Mutating a nanobody against a Kutzneria SH3 domain-containing protein

The surface this nanobody covers is made mostly of loops, with a few aromatic and aliphatic side chains contributed by strands. It belongs to an SH3 domain-containing protein from Kutzneria sp., and the sequence used may be just one domain of it. Everything said here about structures and binding is computed, not measured.

Target: MGLAALAAVGFALPAAAAPTANQGVFTADGVKIRTCAATTCTGKGSGYKGQSVTVYCYKYGTAPGPGFNEVWFSVRDNATGVSGFAHSGGPDQRYFTGTAGVPQC

Starting nanobody: QVQLVESGGRLVQTGGSLRLSCAASGDTSSITLMGWFRQAPGKEREFVAAINLLSGRTYYADSVAGRFTISRDNAKNTVALQMNSLKPEDTAIYYCAALARVLSVGFPVYWGQGTQVTVSS

Predicted starting complex, target first:
Amino acid sequence: MGLAALAAVGFALPAAAAPTANQGVFTADGVKIRTCAATTCTGKGSGYKGQSVTVYCYKYGTAPGPGFNEVWFSVRDNATGVSGFAHSGGPDQRYFTGTAGVPQC
Amino acid sequence: QVQLVESGGRLVQTGGSLRLSCAASGDTSSITLMGWFRQAPGKEREFVAAINLLSGRTYYADSVAGRFTISRDNAKNTVALQMNSLKPEDTAIYYCAALARVLSVGFPVYWGQGTQVTVSS
């Protein structure tokens, strides 16, 4: 039992630590999570203020013209399990935290 | 670590023209987008125009499209806003803004102190 138990513990740890994704929270309600990085892409769901979010990477996409921000993030809403691309928000209101240091997709 | 200085705001008559300028200094290599916002008394700050410093792509609010033109000046990290056919509703403090990519922070926005534009009847 002891030797087999130690091997099982070692097997579980390395895979979980590999991703560089950040943890954050939604800071606005109704943040659309879409199939691609554009406001014309199909919505898959929405994040709401206070829900935990995992942020994987960023890419540039089509923004609403007046948005002053072309940055979209690949995210997972940890409350709903929905994954996709979410716009990072305008200069006066960011839609979620966890965006520092993430790589480009 | 980015400073923005606006210039050119003044009193002009309805139908007149005005050119605003914004110069960036400090860590300017991190800036990807520059633009203008405005705020009239008692109102929320609203987007006016932006330009992507790499691609040259421009964006305009519907209320100014066709009347205002944003451009990058010959001087590095300077943008200008040419405002034509000015209306009293264009009266506001105009703020320069810059979107940067800063790895440890993300995509911060830096703001200038503003320049007043007043359009008289």
């Amino acid at each position: 039992m002891g030797l087999a138990a130690l091997a099982a513990v070692g097997f579980a740890l390395p895979a979980a630590a590999a991703p560089t994704a950040n943890q954050g929270v939604f800071t606005a309600d109704g943040v659309k999570i879409r199939t691609c990085a554009a406001t014309t892409c199909t919505g898959k769901g929405s994040g709401y203020k206070g829900q935990s979010v995992t942020v994987y990477c960023y890419k540039y996409g089509t923004a609403p013209g007046p948005g002053f921000n072309e940055v979209w993030f690949s995210v997972r809403d940890n409350a709903t399990g929905v994954s996709g691309f979410a716009h990072s928000g305008g200069p006066d209101q960011r839609y979620f935290t966890g965006t520092a240091g993430v790589p480009q997709c | 670590q980015v400073q923005l200085v606006e210039s050119g705001g003044r009193l002009v008559q309805t139908g007149g023209s005005l050119r605003l300028s914004c110069a960036a200094s400090g860590d300017t290599s991190s800036i990807t987008l520059m633009g203008w916002f405005r705020q009239a008394p008692g109102k929320e700050r609203e987007f006016v125009a932006a330009i992507n410093l790499l691609s040259g792509r421009t964006y305009y609010a519907d209320s100014v499209a066709g009347r205002f033109t944003i451009s990058r000046d010959n001087a590095k990290n300077t943008v200008a806003l040419q405002m034509n056919s000015l209306k009293p509703e264009d009266t506001a403090i105009y703020y320069c803004a810059a979107l940067a990519r800063v790895l440890s922070v993300g995509f911060p926005v830096y703001w200038g102190q503003g320049t007043q534009v007043t359009v008289s009847s």

Numbering runs sequentially along each chain, with no antibody scheme. Target residues are labelled as such, and all others belong to the nanobody.

In the starting model, framework residues F37 and F47 join all three CDRs around target F68, while framework R45 forms a salt bridge with target D92. CDR2 hydrogen bonds to target E70, and CDR3 reaches across to target Y58 and G101. Each variant is made from the working design, meaning the best so far, and compared with it.

1. L99M/L103Y is predicted to weaken binding greatly. Both positions are in CDR3, where L99 rests against target N69 and L103 lies on target G101, sharing a backbone hydrogen bond with it. Methionine is more flexible than leucine and tyrosine is bulkier, but the variant cannot be placed reliably, and neither mutation can be singled out.

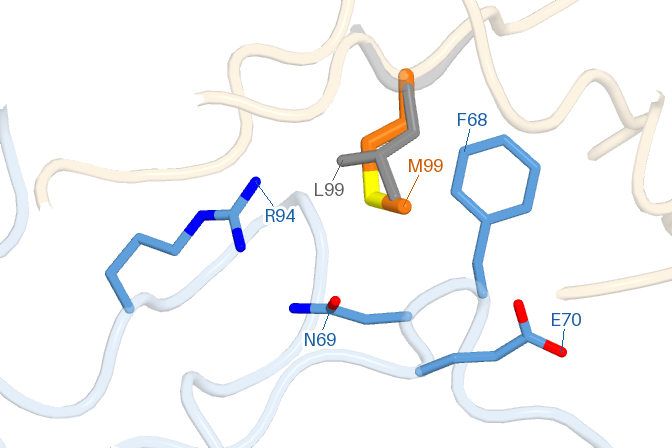
L99M overlaid on the earlier pose near target F68, N69, E70 and R94, with the old side chain gray, the new one orange and target residues blue. In every panel, a dashed line is a polar contact in that particular model; the text follows the consensus of the predictions, so the two can differ.

2. L103F alone is predicted to bind much more weakly. Phenylalanine could in principle keep the backbone hydrogen bond to target G101, yet no dependable binding mode emerges. The contacts do not explain why.

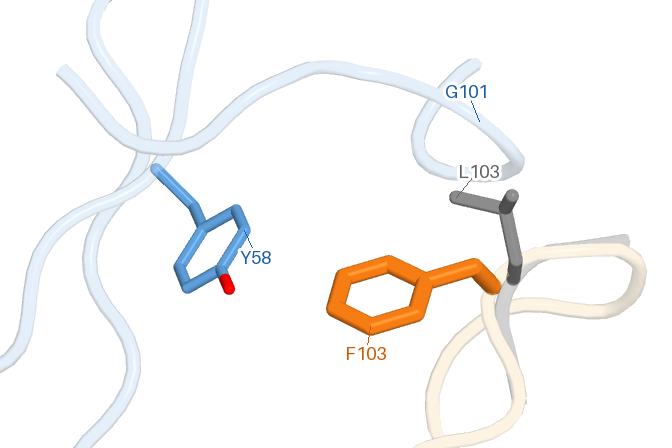
L103F overlaid on the earlier pose, with target Y58 and G101.

3. L33T/F107M is expected to hurt. L33 in CDR1 touches target F68, and F107 in CDR3 sits against target Y58, V71 and F73. Threonine shortens one hydrophobic side chain and methionine replaces a flat ring, so either could loosen the packing. The new arrangement is uncertain.

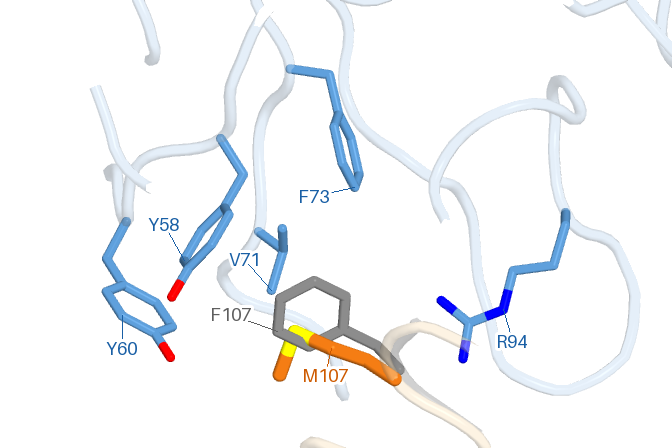
F107M overlaid on the earlier pose, with target Y58, V71, F73 and R94.

4. For A97E, the predicted effect is strongly negative. A97, at the base of CDR3, contacts the ring of target F68. The variant has no trustworthy pose, but a likely problem is the cost of stripping water from a carboxylate in such nonpolar surroundings.

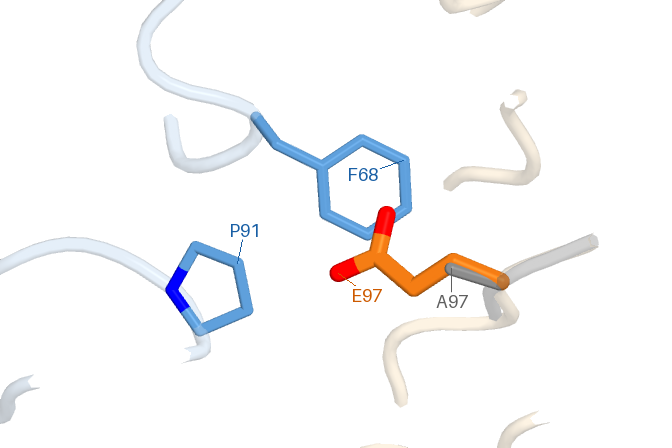
A97E overlaid on the earlier pose, with target F68 and P91.

5. S104P/P108Q is predicted to bind far worse. These CDR3 residues only graze target A100 and R94, respectively, and the variant's placement is unresolved. Proline restricts the backbone, so adding one and removing another may reshape the loop carrying L103 and F107.

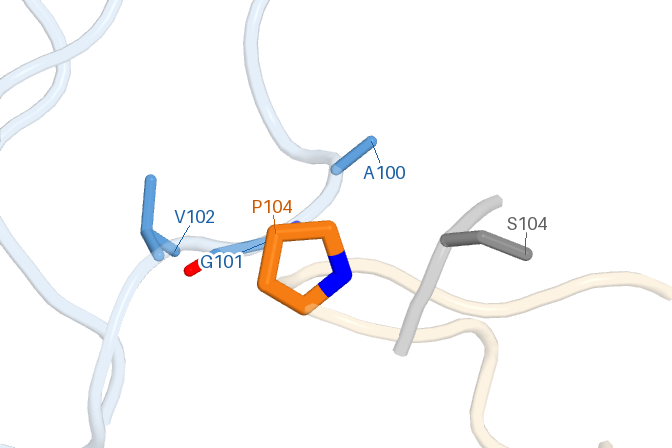
S104P overlaid on the earlier pose, with target A100, G101 and V102.

6. A98Y is expected to hurt considerably. A98 hardly reaches target F68, and the tyrosine version finds no convincing fit. A large ring may crowd the base of CDR3 and disturb the neighbors that do contact the target.

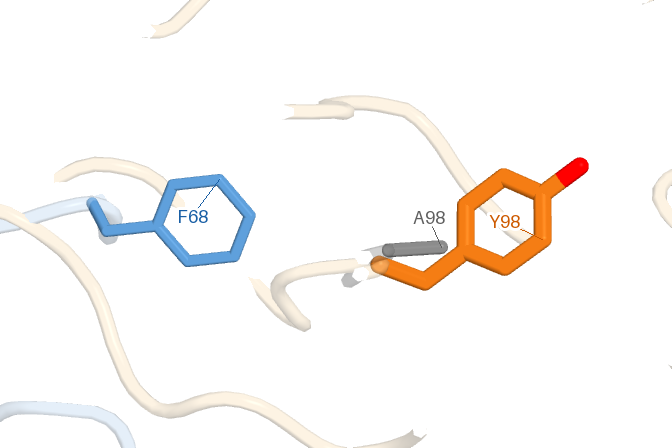
A98Y overlaid on the earlier pose, with target F68.

7. L33Y/F107N is predicted to weaken binding sharply. It puts a bulky ring beside target F68 and a small polar amide where phenylalanine meets target Y58, V71 and F73. Asparagine seems a poor match for that hydrophobic patch, though with two mutations and no reliable model the cause stays open.

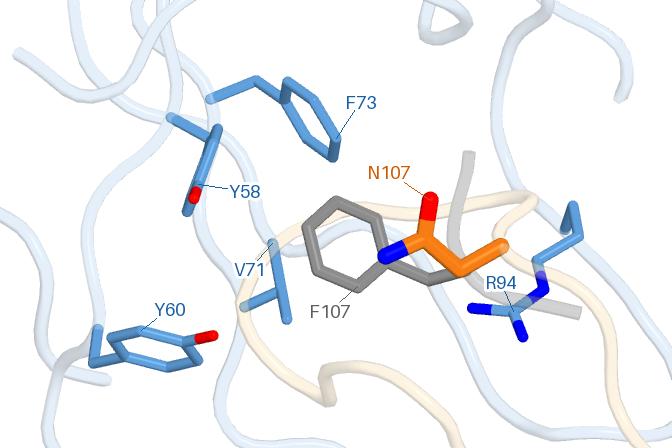
F107N overlaid on the earlier pose, with target Y58, V71, F73 and R94.

8. N52R/A97D is predicted to bind much worse. N52 in CDR2 hydrogen bonds to target E70, so arginine might look like a route to a salt bridge, but no credible complex results. Aspartate again brings an acid next to target F68, which may be enough to account for the loss.

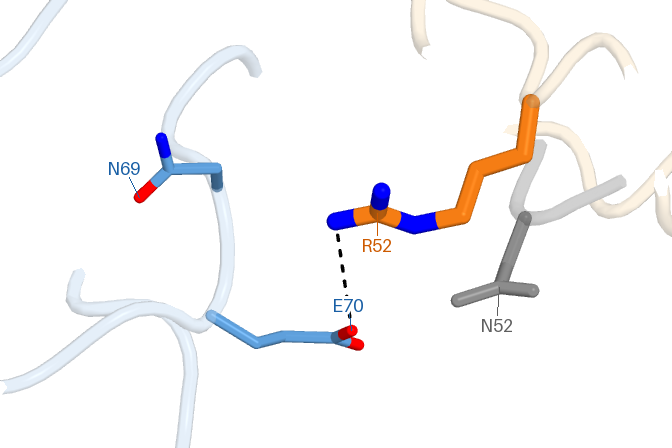
N52R with target N69 and E70.

9. With Y59Q/L103T, the predicted effect is large and negative. Y59 in CDR2 leans on target E70 and hydrogen bonds to it. Glutamine gives up the ring, and threonine offers target G101 less hydrophobic surface than leucine does. The pose is too uncertain to show which matters.

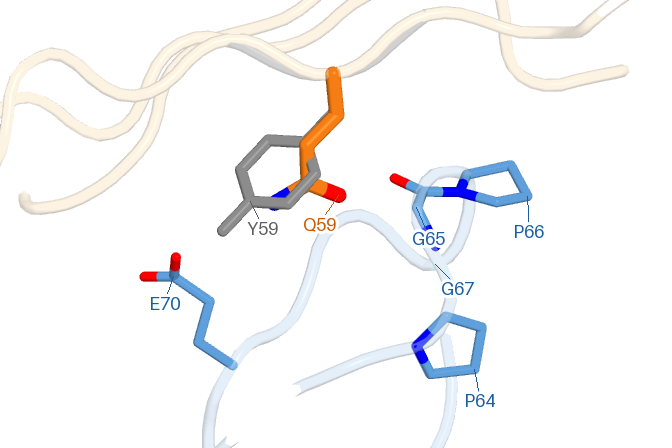
Y59Q overlaid on the earlier pose, with target P66, G67 and E70.

10. N52Y is predicted to bind far more weakly, and it has no well-defined position on the target. As a single mutation, it suggests that the compact amide suits the space beside target E70, where tyrosine's hydroxyl would sit too far out to make the same hydrogen bond.

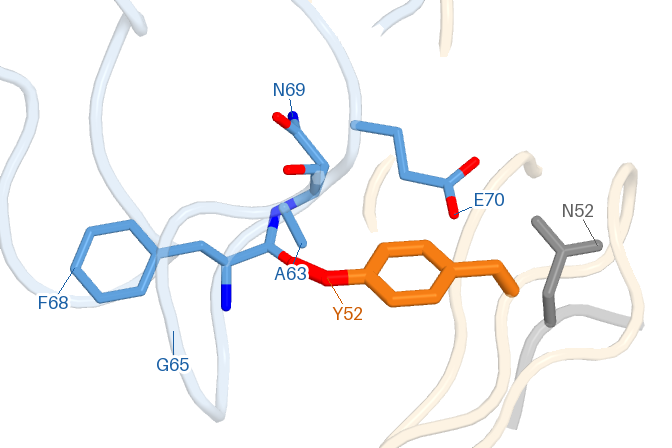
N52Y with target A63, F68, N69 and E70.

11. L33Q/L103F is predicted to strengthen binding, and it becomes the working design. Q33 keeps leucine's contact with target F68 and adds a hydrogen bond to the backbone of target N69. F103 meets target G101 just as leucine did. Elsewhere, Y59 gains contact with target G67 and A50 loses target F68. Since L103F alone fares badly, Q33 is the likelier source of the gain, although it is never tested by itself. Glutamine is long enough to lie along a ring while its amide reaches exposed backbone.

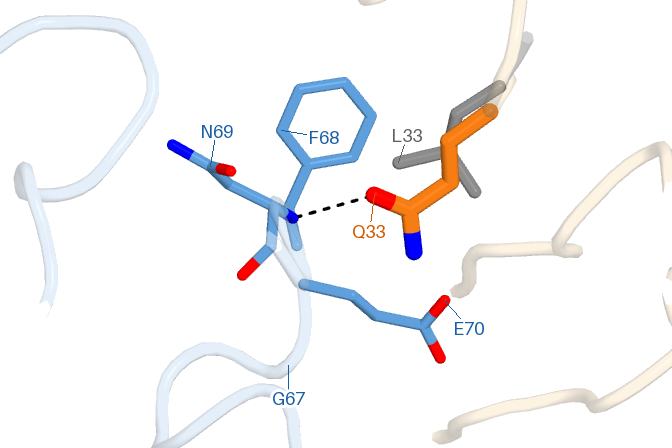
L33Q with target G67, F68, N69 and E70.

12. L99W/F103Q is expected to hurt badly. In the working design, L99 touches both target F68 and N69, and tryptophan may be too large for that spot. Glutamine also removes the ring lying on target G101. With no dependable pose, these possibilities cannot be separated.

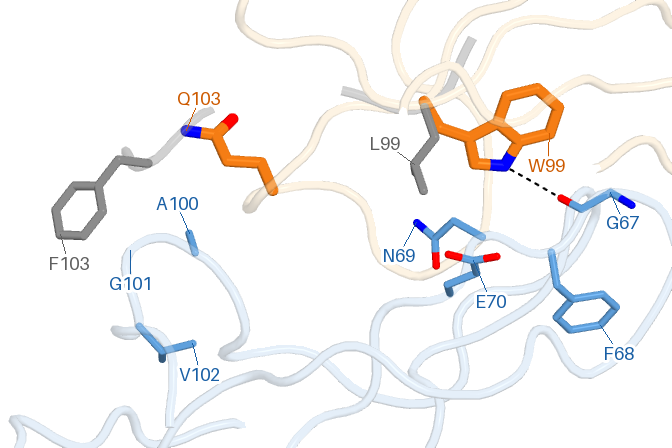
L99W/F103Q with target F68, N69, G101 and neighboring residues.

13. T32V/Y59N is predicted to bind more tightly, and both mutations carry forward. In CDR1, T32 only brushes target Y60, whereas valine, with a methyl in place of the hydroxyl, settles against the ring. L54 now touches target Y60 as well. N59 trades tyrosine's contacts with target A63, G67 and E70 for a hydrogen bond to the backbone of target G67, and Q33 gains one to the backbone of target E70. Better nonpolar packing and the new backbone bonds may both contribute.

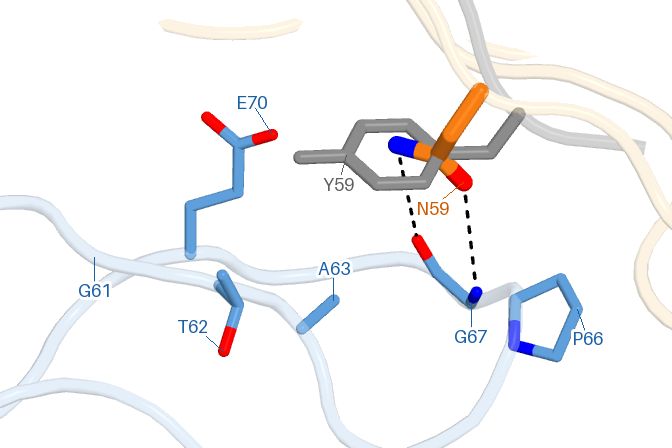
Y59N with target A63, P66, G67 and E70.

14. L99I/F107Y is predicted to weaken binding severely, conservative as it looks. Isoleucine moves a branch closer to the backbone beside target F68 and N69, and tyrosine adds a hydroxyl at the patch formed by target Y58, V71 and F73. Either could spoil a close fit, but the variant cannot be positioned with any certainty.

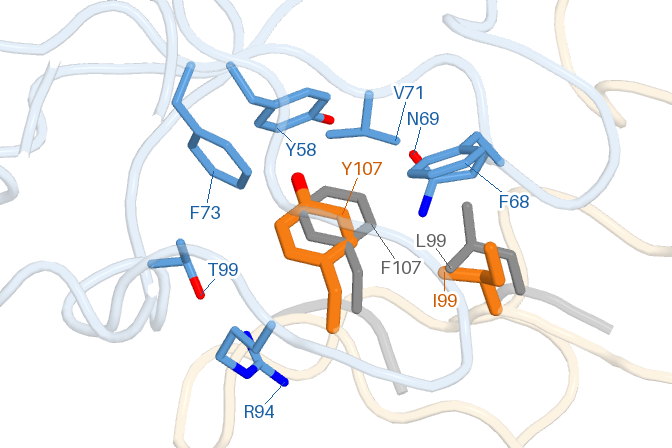
L99I/F107Y with target Y58, F68, N69, V71 and F73.

15. A97I is predicted to bind better and joins the working design. Alanine touches only target F68, while isoleucine reaches target P91 too. Q33 gains a hydrogen bond to the backbone of target F68. In exchange, N59 loses its bond to target G67, L99 leaves target N69, and V109 leaves target F68. Set beside A97E, this suggests the site has room for a larger side chain if it is nonpolar.

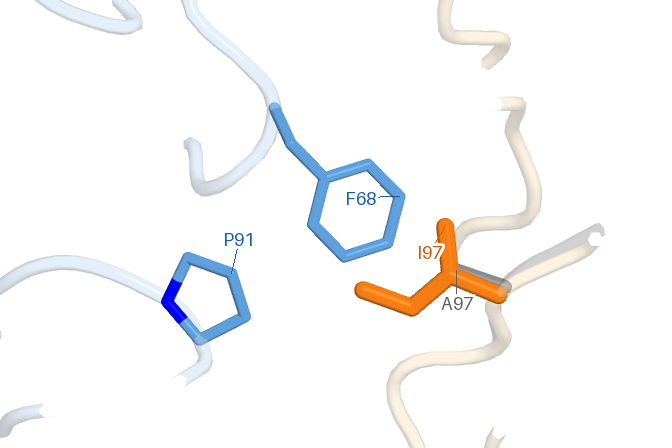
A97I with target F68 and P91.

16. For M34W/R101I, the predicted effect is heavily negative. M34 in CDR1 is in marginal contact with target F68, and tryptophan makes no lasting target contact. In CDR3, I101 still touches target Y58 but cannot make arginine's hydrogen bond to the backbone of target V102. The pose shifts, with V32 leaving target Y60 and Q33 losing both its packing against target F68 and its bond to target E70. New contacts from Q33 to target G67 and N69, and from S55 to target E70, apparently do not compensate. Either mutation could be responsible.

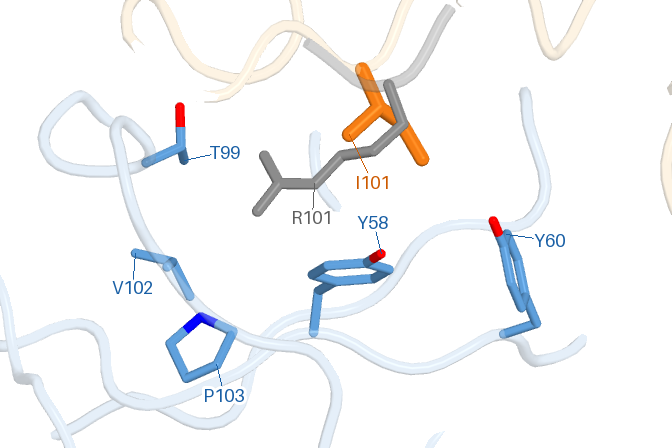
R101I with target Y58, Y60, T99 and V102.

17. A98I is predicted to bind much more weakly. Isoleucine makes no stable target contact where alanine skims target F68. Q33 and L99 pick up target N69, but Q33 loses its packing against target F68 and E70 and its bond to the latter's backbone. As with A98Y, extra bulk here seems to disturb the neighbors.

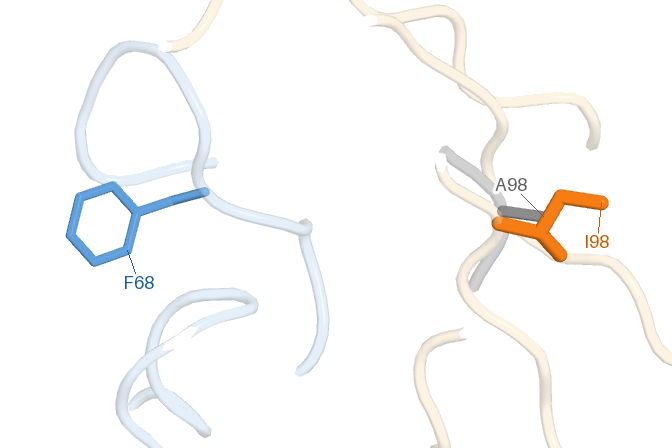
A98I with target F68.

The best design overall is variant 15, carrying T32V/L33Q/Y59N/A97I/L103F. It is predicted to bind far better than the starting nanobody, and its modelled interface is confident.

Final nanobody: QVQLVESGGRLVQTGGSLRLSCAASGDTSSIVQMGWFRQAPGKEREFVAAINLLSGRTNYADSVAGRFTISRDNAKNTVALQMNSLKPEDTAIYYCIALARVFSVGFPVYWGQGTQVTVSS

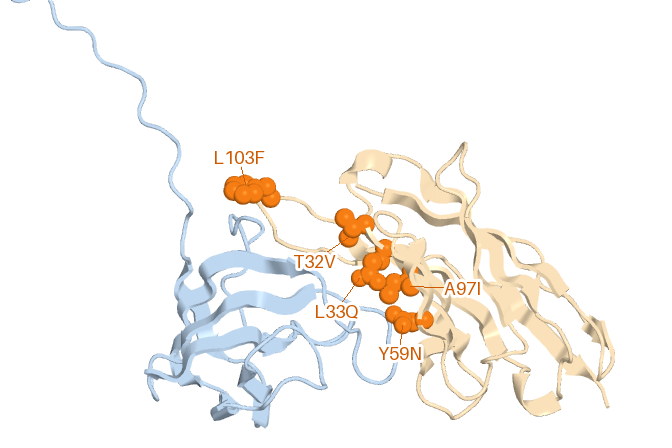
The final complex, with the target pale blue, the nanobody pale orange and side chains that differ from the start as orange spheres.

For this target, the predictions favor a nonpolar pocket around its F68 and P91, built from F37, F47, A50, I97, L99, V109 and W111. Position 97 does well with a branched hydrophobic side chain, and position 33 with a glutamine that both packs and hydrogen bonds to the loop backbone. Target Y60 takes aliphatic partners in V32 and L54, and the patch at target Y58, V71 and F73 takes F107.

The favored polar contacts are N52 and a salt bridge from R57 at target E70, R45 at target D92, and R101 at the backbone of target V102. F103 makes a backbone bond to target G101, though its ring has no demonstrated advantage over leucine.

The predictions argue against acids at 97 and bulky side chains at 52 or 98. Replacing L99, R101 or F107, or changing the prolines in CDR3, also looks risky, but those mutations were only tested in pairs.